The surface of interest on YajD, a putative HNH nuclease from Bacillota, combines the N-terminal helix and its flanking residues with a loop from the middle of the chain. It presents a mix of aromatic, aliphatic and charged side chains to the binder, an antibody Fv.

Target sequence: MNKKLYNYIITGDVDKFYNDRIWRKKRRYIIERDNKECQKCKRKGGYSKATCVHHKKHLKEYPLLALDDDNLESLCDTCHNEEHPEKLIKNTKEKFTTEERWE

Starting design: VH: EVQLQQSGTVLARPGTSVKMSCKASGYDIKLPAMHWVKQRPGQGLEWIGSIVIKIDLINYKQKFKGKAKLTAVTSASTAYMEVNSLTNEDSAVYYCTRDYLIGSFKYWGQGTLVTVSA VL: DIQMTQTTSSLSASLGDRVTIGCRASQDIKKNLNWYQQKPDGAVRLLIYYADKLLSGVPSRFSGSGSGTHFSLTISNLEQEDIGTYFCHQSRSVLTTFGSGTKLEIK

Predicted complex (target, then binder):
Amino acid sequence: MNKKLYNYIITGDVDKFYNDRIWRKKRRYIIERDNKECQKCKRKGGYSKATCVHHKKHLKEYPLLALDDDNLESLCDTCHNEEHPEKLIKNTKEKFTTEERWE
Amino acid sequence: EVQLQQSGTVLARPGTSVKMSCKASGYDIKLPAMHWVKQRPGQGLEWIGSIVIKIDLINYKQKFKGKAKLTAVTSASTAYMEVNSLTNEDSAVYYCTRDYLIGSFKYWGQGTLVTVSA
Amino acid sequence: DIQMTQTTSSLSASLGDRVTIGCRASQDIKKNLNWYQQKPDGAVRLLIYYADKLLSGVPSRFSGSGSGTHFSLTISNLEQEDIGTYFCHQSRSVLTTFGSGTKLEIK
């Protein structure tokens, strides 16, 4: 993890982090490691095509785990939205904003 | 549960040094930055510097370069700050605090009171 | 270094009042502005981060606004527990800085 990427995250310039060549290479590696399959669906015995790479420990709170293979897993849009419930339209009471605070 | 426990009150003479501690629990001290903040009696909060152990990144406010020294012992989950050449201007409460989101500080130690008197 | 200015050093207000505390940065800090409350006993509590994001567990009567160089913290329906000193804090630079503070007293 280099100091440049660390600083992007700590200042909230996350678009610069996600556009950096180092992240793009890591993203490709993780998707291939995960056989292009959503890992959360796989754990439930199902299948969905992976569309993103998710930080298990959130990027903004744990910037030094941003490129850690064990902190990264491929998800489909549905499972990714479950990890960020604050982005979903209401009808869900007692939601915490933890996921939005980390992104 | 994240907790920061600081060392006790220090009574010091001018010209000496003080080394204070901040023991972290509930998280890996190597990962988030630890920050130190000074507050003189009746005054505001003044940032001193930060240490990010895993990438060996240490930053100081200019006035504290050479005055404060930030270190840590990972096996003891403890960060330290040493302030040298003490004067009356160094009499203050010193806080340790941890990075949370986008450089905000959610977790604070209880403070260490340092009193410098002749 | 980025200077943070809180022009009002102290405020006195009544229970139930709406109070607004201002903060100005010496240069553009986008939304990298945080608000803290320090209680009379010295305890410091994060209220708002990234200009307008309310920390979980902080009462909804606290709100933040602003971007660039002008920011404000608003407390609606002032309560006795809101006594303390309020600091703004920029985290745009690695060399982070606090405002001088605004002491809030209740009549």

Binder residues carry H: (heavy) or L: (light) and are numbered sequentially along each chain; target residues have no prefix. All structures and outcomes here are computational predictions, not laboratory measurements. Each trial is compared with the current lead, initially the starting design. That design cannot be placed reliably on the target, so its contacts are unknown.

## Trial 1

L:Asn32Phe replaces a small amide in CDR-L1 with an aromatic ring. The mutation is predicted to be neutral and is not kept. The ring rests against Thr11 and Gly12, but this contact brings no evident advantage.

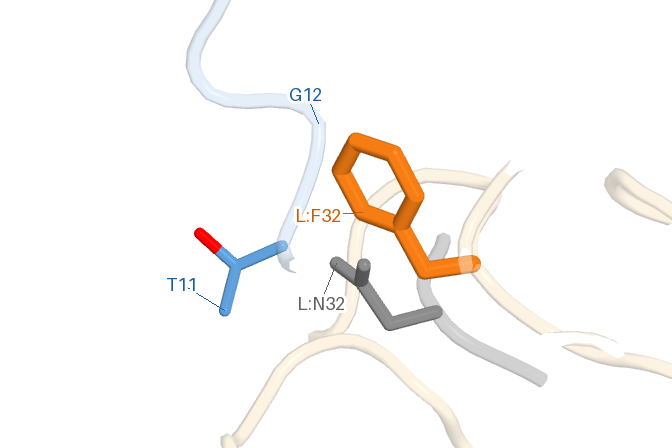
L:Asn32Phe beside Thr11 and Gly12, with the old side chain gray, the new one orange and target residues blue. The close-ups each come from a single predicted structure, whose polar contacts are dashed; the text goes by what most predictions agree on, which may be fewer bonds.

## Trial 2

H:Leu31Ala/H:Leu57Ala/H:Gly103Asp/L:Leu55Asp shortens leucines in CDR-H1 and CDR-H2 and adds acids to CDR-H3 and CDR-L2. The set is predicted to be deleterious and is dropped. No reliable pose emerges. Lost hydrophobic surface or added charge may be responsible, but no single mutation can be blamed.

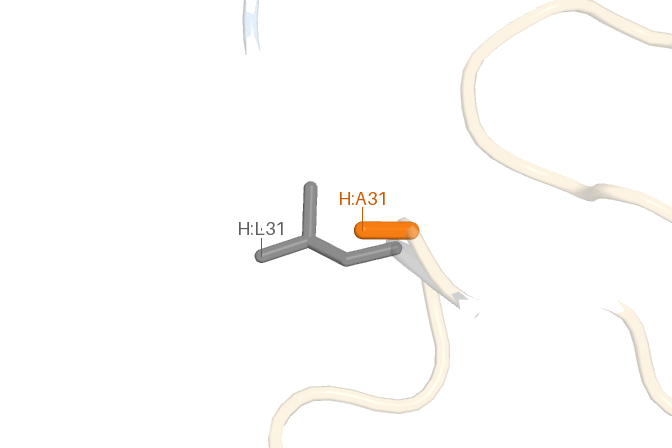
H:Leu31Ala, with the old binder laid onto the new pose and no target residue close enough to draw.

## Trial 3

H:Ile102Thr makes a CDR-H3 side chain smaller and more polar while preserving its branching. This is predicted to be deleterious, and isoleucine stays. Placement remains uncertain, so a need for isoleucine's particular nonpolar shape is only a conjecture.

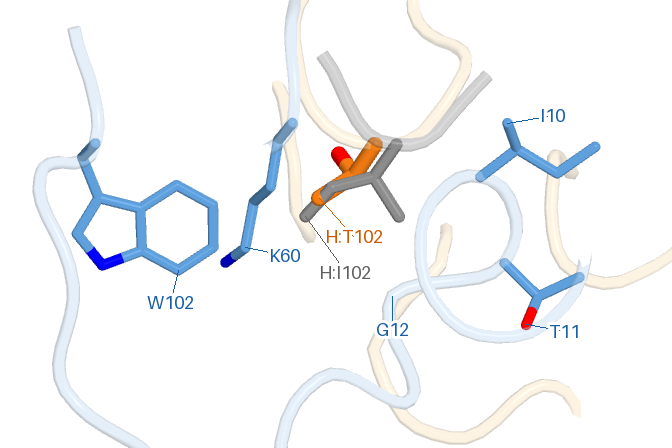
H:Ile102Thr with Ile10, Thr11, Gly12, Lys60 and Trp102 of the target.

## Trial 4

H:Tyr100Phe removes the hydroxyl from a CDR-H3 ring. The predicted effect is neutral, leaving the current lead unchanged. The hydroxyl seems dispensable in this background, although there is no dependable pose to show why.

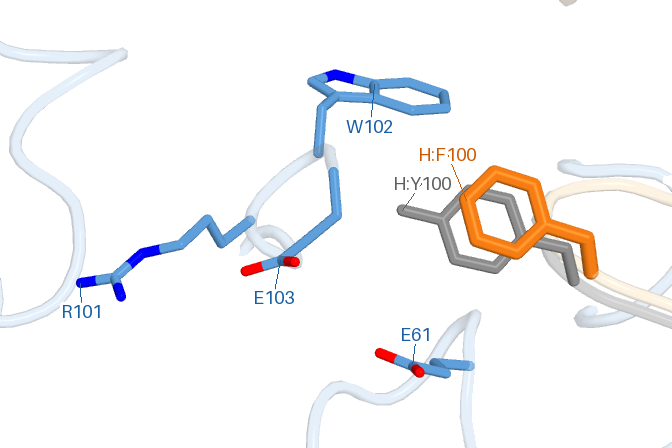
H:Tyr100Phe with Glu61, Arg101, Trp102 and Glu103 of the target.

## Trial 5

In CDR-L3, L:Ser91Ile exchanges a small polar residue for a bulky hydrophobic one. It is predicted to be deleterious and is discarded. Crowding of the neighboring loops is possible, but the contacts are too uncertain to explain the result.

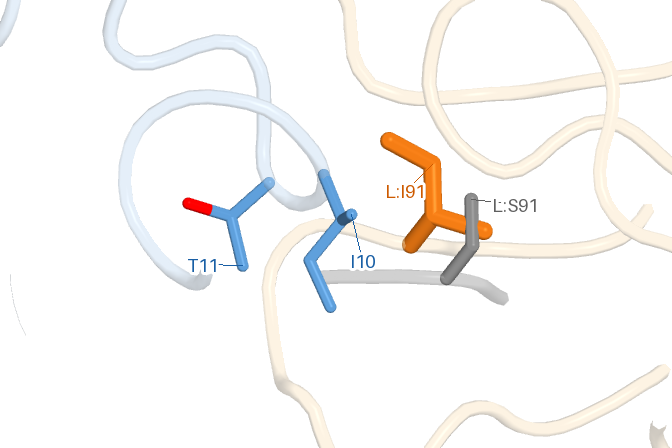
L:Ser91Ile with Ile10 and Thr11.

## Trial 6

L:Arg92Ser removes a long, positively charged side chain from CDR-L3. The change is predicted to be neutral, and arginine is retained. With the binder's position still unresolved, the charge shows no clear contribution at this stage.

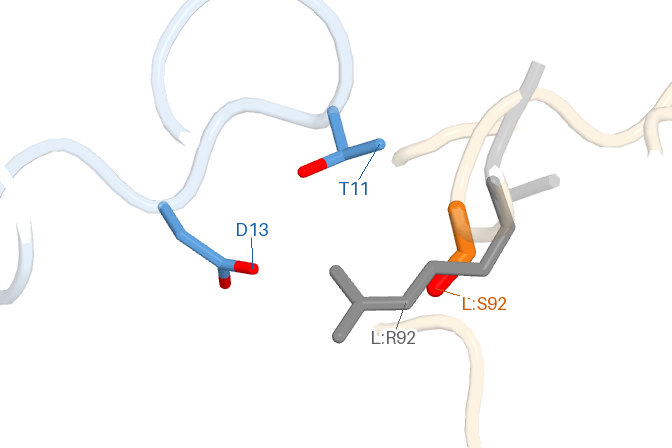
L:Arg92Ser with Thr11 and Asp13.

## Trial 7

H:Lys30Met swaps a CDR-H1 lysine for an uncharged side chain of similar length. Predicted to be neutral, it is not adopted. The methionine only grazes Leu64, probably burying too little surface to matter.

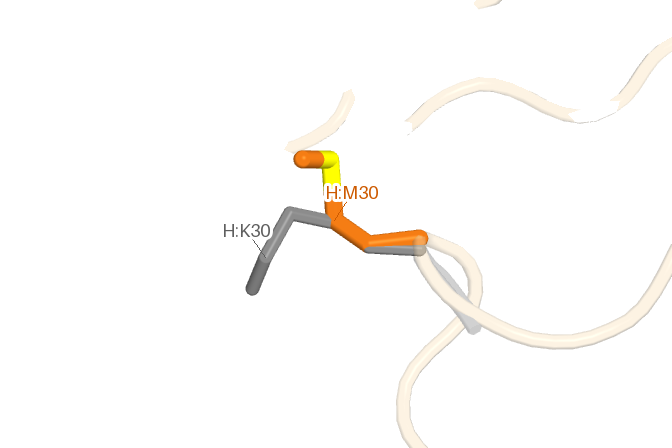
H:Lys30Met, with no target residue close enough to draw.

## Trial 8

L:Ser56Gly deletes a small side chain in CDR-L2, allowing more backbone freedom. The prediction is neutral, so serine stays. The variant has no settled pose from which to infer a role for this position.

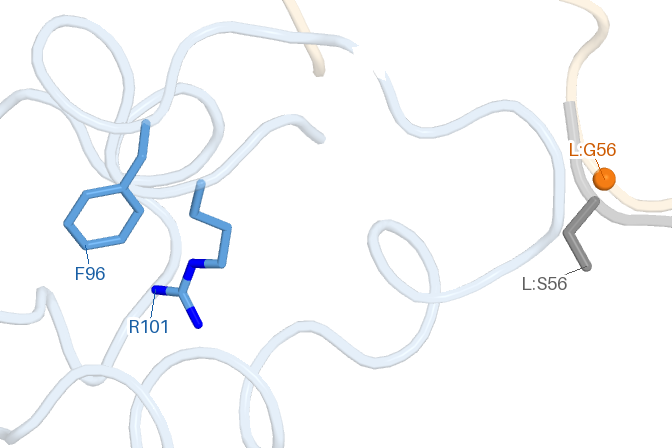
L:Ser56Gly with Phe96 and Arg101 of the target.

## Trial 9

H:Ala33Tyr/H:Ile102Thr/L:Tyr49Val/L:Ser91Pro adds a ring to CDR-H1, makes CDR-H3 more polar, removes a light-chain framework ring and constrains CDR-L3. The combination is predicted to be deleterious and is set aside. Its contacts are unresolved. H:Ile102Thr, unfavorable alone, may contribute, while the effects of the others cannot be separated.

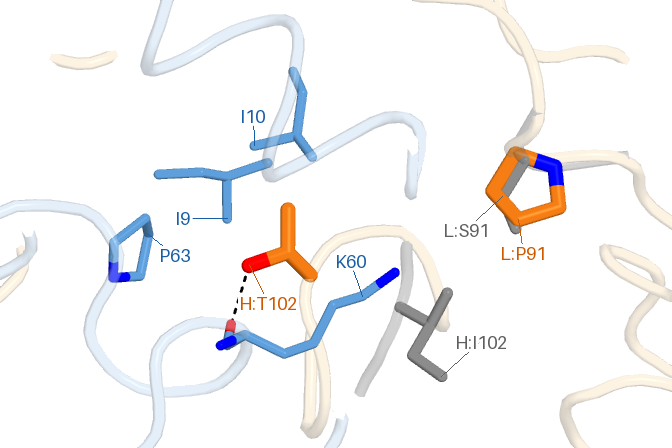
H:Ile102Thr/L:Ser91Pro with Ile9, Ile10, Lys60 and Pro63, the old binder laid onto the new pose.

## Trial 10

H:Asp99Leu replaces an acid in CDR-H3 with a similarly shaped nonpolar residue. The mutation is predicted to be neutral and is not carried forward. Leucine brushes Tyr6 and Ile10, suggesting that removing the charge achieves little without closer packing.

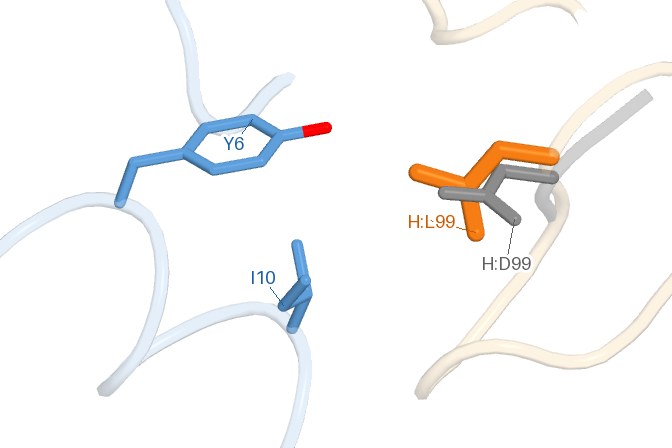
H:Asp99Leu with Tyr6 and Ile10.

## Trial 11

H:Ile55Met puts a longer, unbranched side chain in CDR-H2. It is predicted to be beneficial, and the variant becomes the current lead. Methionine lies against Lys3, Tyr6 and Leu64, spanning the target's helix and central loop. Its flexibility may help this particular design settle, though the contacts do not show that methionine is required.

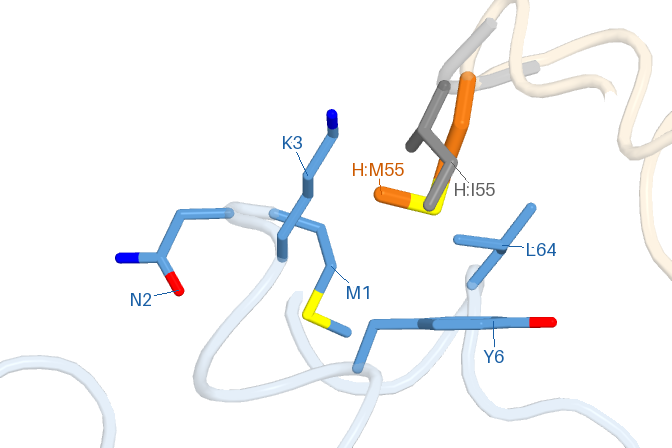
H:Ile55Met with Met1, Asn2, Lys3, Tyr6 and Leu64.

## Trial 12

H:Ile102Leu shifts the branch point of a CDR-H3 side chain that contacts Thr11, Gly12 and Lys60 in the current lead. The exchange is predicted to be deleterious and is rejected. The binder can no longer be placed reliably. Since threonine was also unfavorable, the site probably needs both isoleucine's nonpolar bulk and its branching near the backbone.

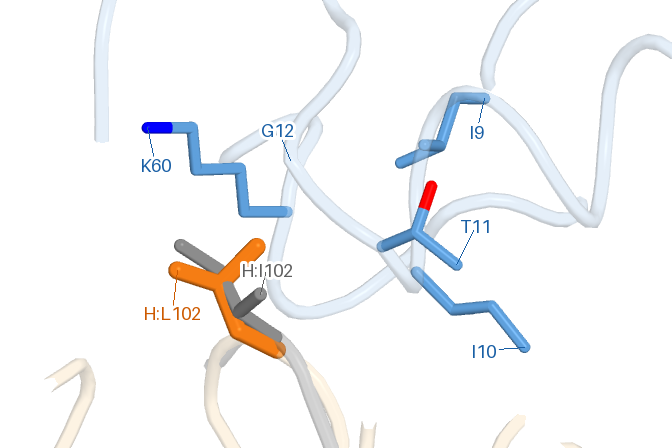
H:Ile102Leu with Ile9, Ile10, Thr11, Gly12 and Lys60.

## Trial 13

H:Leu101Lys introduces a positive charge where a CDR-H3 leucine meets Lys60 and Glu61. This is predicted to be beneficial and enters the current lead. Lysine touches the same residues, so the contacts alone do not explain the gain. A partly polar side chain may suit this charged patch better, although no salt bridge to Glu61 is modelled.

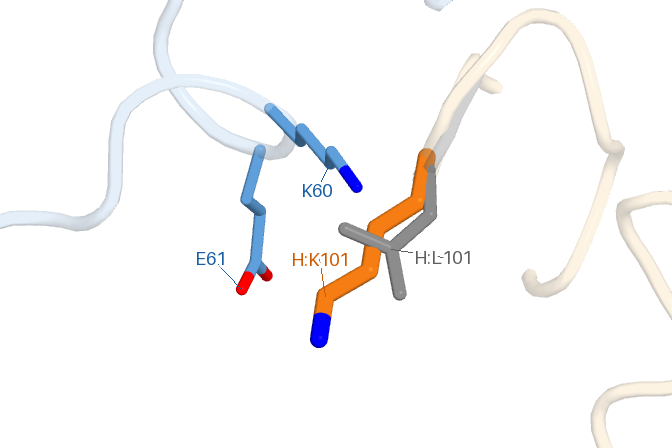
H:Leu101Lys with Lys60 and Glu61.

## Trial 14

H:Pro32Phe replaces a CDR-H1 proline that makes no consistent target contact. The mutation is predicted to be strongly beneficial and is kept. The new ring packs against Tyr62. CDR-H2 also gains contacts: H:Val52 meets Tyr6 and Leu64, and H:Lys54 hydrogen-bonds to the Leu64 backbone. Aromatic packing, perhaps aided by release of proline's backbone constraint, appears to seat both binder loops.

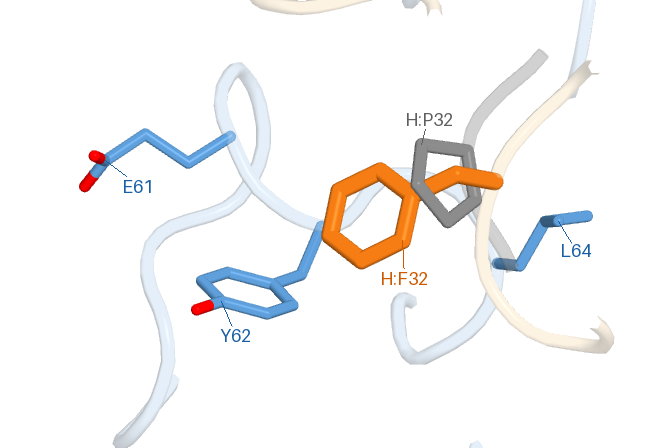
H:Pro32Phe with Glu61, Tyr62 and Leu64.

## Trial 15

H:Met55Ile restores the original CDR-H2 residue where methionine now touches Met1, Lys3, Tyr6 and Leu64. The reversion is predicted to be neutral, and the current lead keeps methionine. Isoleucine reaches the same partners, suggesting that either residue serves once the surrounding interface is established.

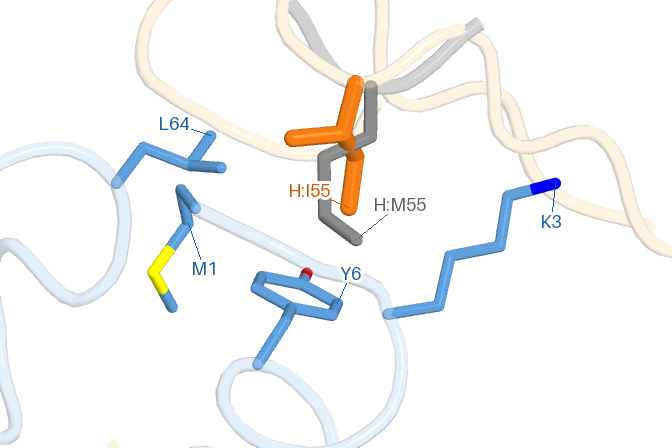
H:Met55Ile with Met1, Lys3, Tyr6 and Leu64, the old binder laid onto the new pose.

## Trial 16

H:Phe32Trp/H:Asp99Arg/H:Tyr100Phe/L:Arg92Glu enlarges a ring, removes a hydroxyl and reverses two charges. Beforehand, H:Phe32 rests on Tyr62 and L:Arg92 forms a salt bridge with Asp13, while H:Asp99 skims Tyr6 and H:Tyr100 skims Lys60 and Glu61. The set is predicted to be strongly deleterious and is discarded.

The defined pose is lost. L:Glu92 may repel Asp13, and H:Trp32 or H:Arg99 may fit poorly, but none is tested alone. H:Tyr100Phe, neutral in the starting design, is a less likely cause.

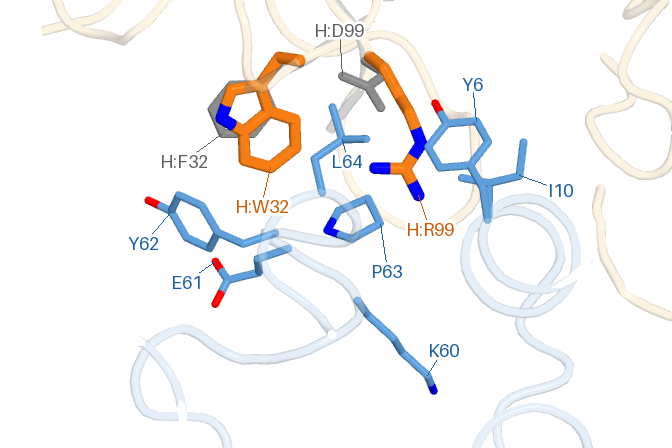
H:Phe32Trp/H:Asp99Arg with Tyr6, Ile10 and Lys60 through Leu64, the variant laid onto the earlier design's pose.

## Trial 17

H:Met55Ile/H:Asp99Tyr/H:Lys101Tyr/L:Asn32Thr combines the CDR-H2 reversion with two CDR-H3 tyrosines and a CDR-L1 threonine. In the current lead, H:Met55 contacts Met1, Lys3, Tyr6 and Leu64, and H:Asp99 just reaches Tyr6. H:Lys101 lies against Glu61, and L:Asn32 hydrogen-bonds to the Thr11 backbone. Together the mutations are predicted to be beneficial, and all are adopted.

H:Ile55 keeps the same partners. H:Tyr99 packs against Ile10 and Pro63 and hydrogen-bonds to the Lys60 backbone, while H:Tyr101 rests on Lys60. L:Thr32 loses the hydrogen bond and only grazes Thr11. Elsewhere, the H:Asp56 backbone gains a hydrogen bond to Lys3, H:Ile102 gains contact with Gly12, and L:Lys30 forms a salt bridge with Asp13, whereas H:Leu31 parts from Leu65. H:Tyr99 plausibly helps by offering reach and a hydroxyl that leucine lacked, but its contribution is not isolated.

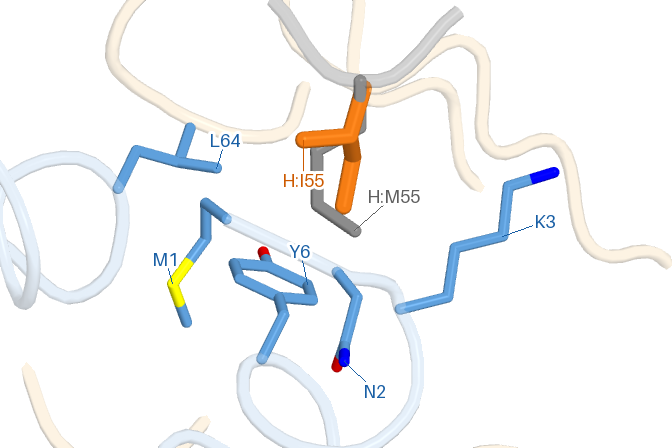
H:Met55Ile with Met1, Asn2, Lys3, Tyr6 and Leu64.

## Final design and target preferences

The best design is that of trial 17, which differs from the start by H:Pro32Phe/H:Asp99Tyr/H:Leu101Tyr/L:Asn32Thr. It is predicted to be far better than the starting design, and its interface is modelled with confidence.

Final sequence: VH: EVQLQQSGTVLARPGTSVKMSCKASGYDIKLFAMHWVKQRPGQGLEWIGSIVIKIDLINYKQKFKGKAKLTAVTSASTAYMEVNSLTNEDSAVYYCTRYYYIGSFKYWGQGTLVTVSA VL: DIQMTQTTSSLSASLGDRVTIGCRASQDIKKTLNWYQQKPDGAVRLLIYYADKLLSGVPSRFSGSGSGTHFSLTISNLEQEDIGTYFCHQSRSVLTTFGSGTKLEIK

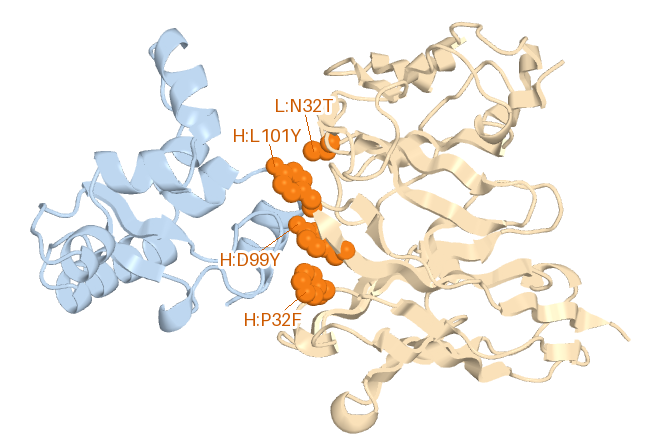
The final complex, with the target pale blue, the binder pale orange and side chains that differ from the start as orange spheres.

The predictions favor a binder that spans the N-terminal helix and the Lys60 to Leu64 loop, mainly through its heavy chain. The best-supported choices are phenylalanine at H:32, against Tyr62, and isoleucine at H:102, against Thr11, Gly12 and Lys60. Nonpolar residues at H:52, H:55 and H:57 cover the patch around Tyr6 and Leu64, with methionine or isoleucine serving at H:55 once the interface is formed. Tyrosines at H:99 to H:101 line the target loop, although those at H:99 and H:101 are supported only as part of a group, and lysine also suits H:101.

Polar contacts complete the modelled site. H:Lys54 hydrogen-bonds to the Leu64 backbone, and the backbones of H:Asp56 and H:Gly103 engage Lys3 and Ile10, respectively. In the light chain, basic residues at L:30 and L:92 pair with Asp13, and L:Val94 covers Asn7.

The predictions argue against leucine or threonine at H:102 and isoleucine at L:91. Acids at L:92 or H:103, tryptophan at H:32 and arginine at H:99 also warrant caution, though the evidence against them comes only from combined mutations.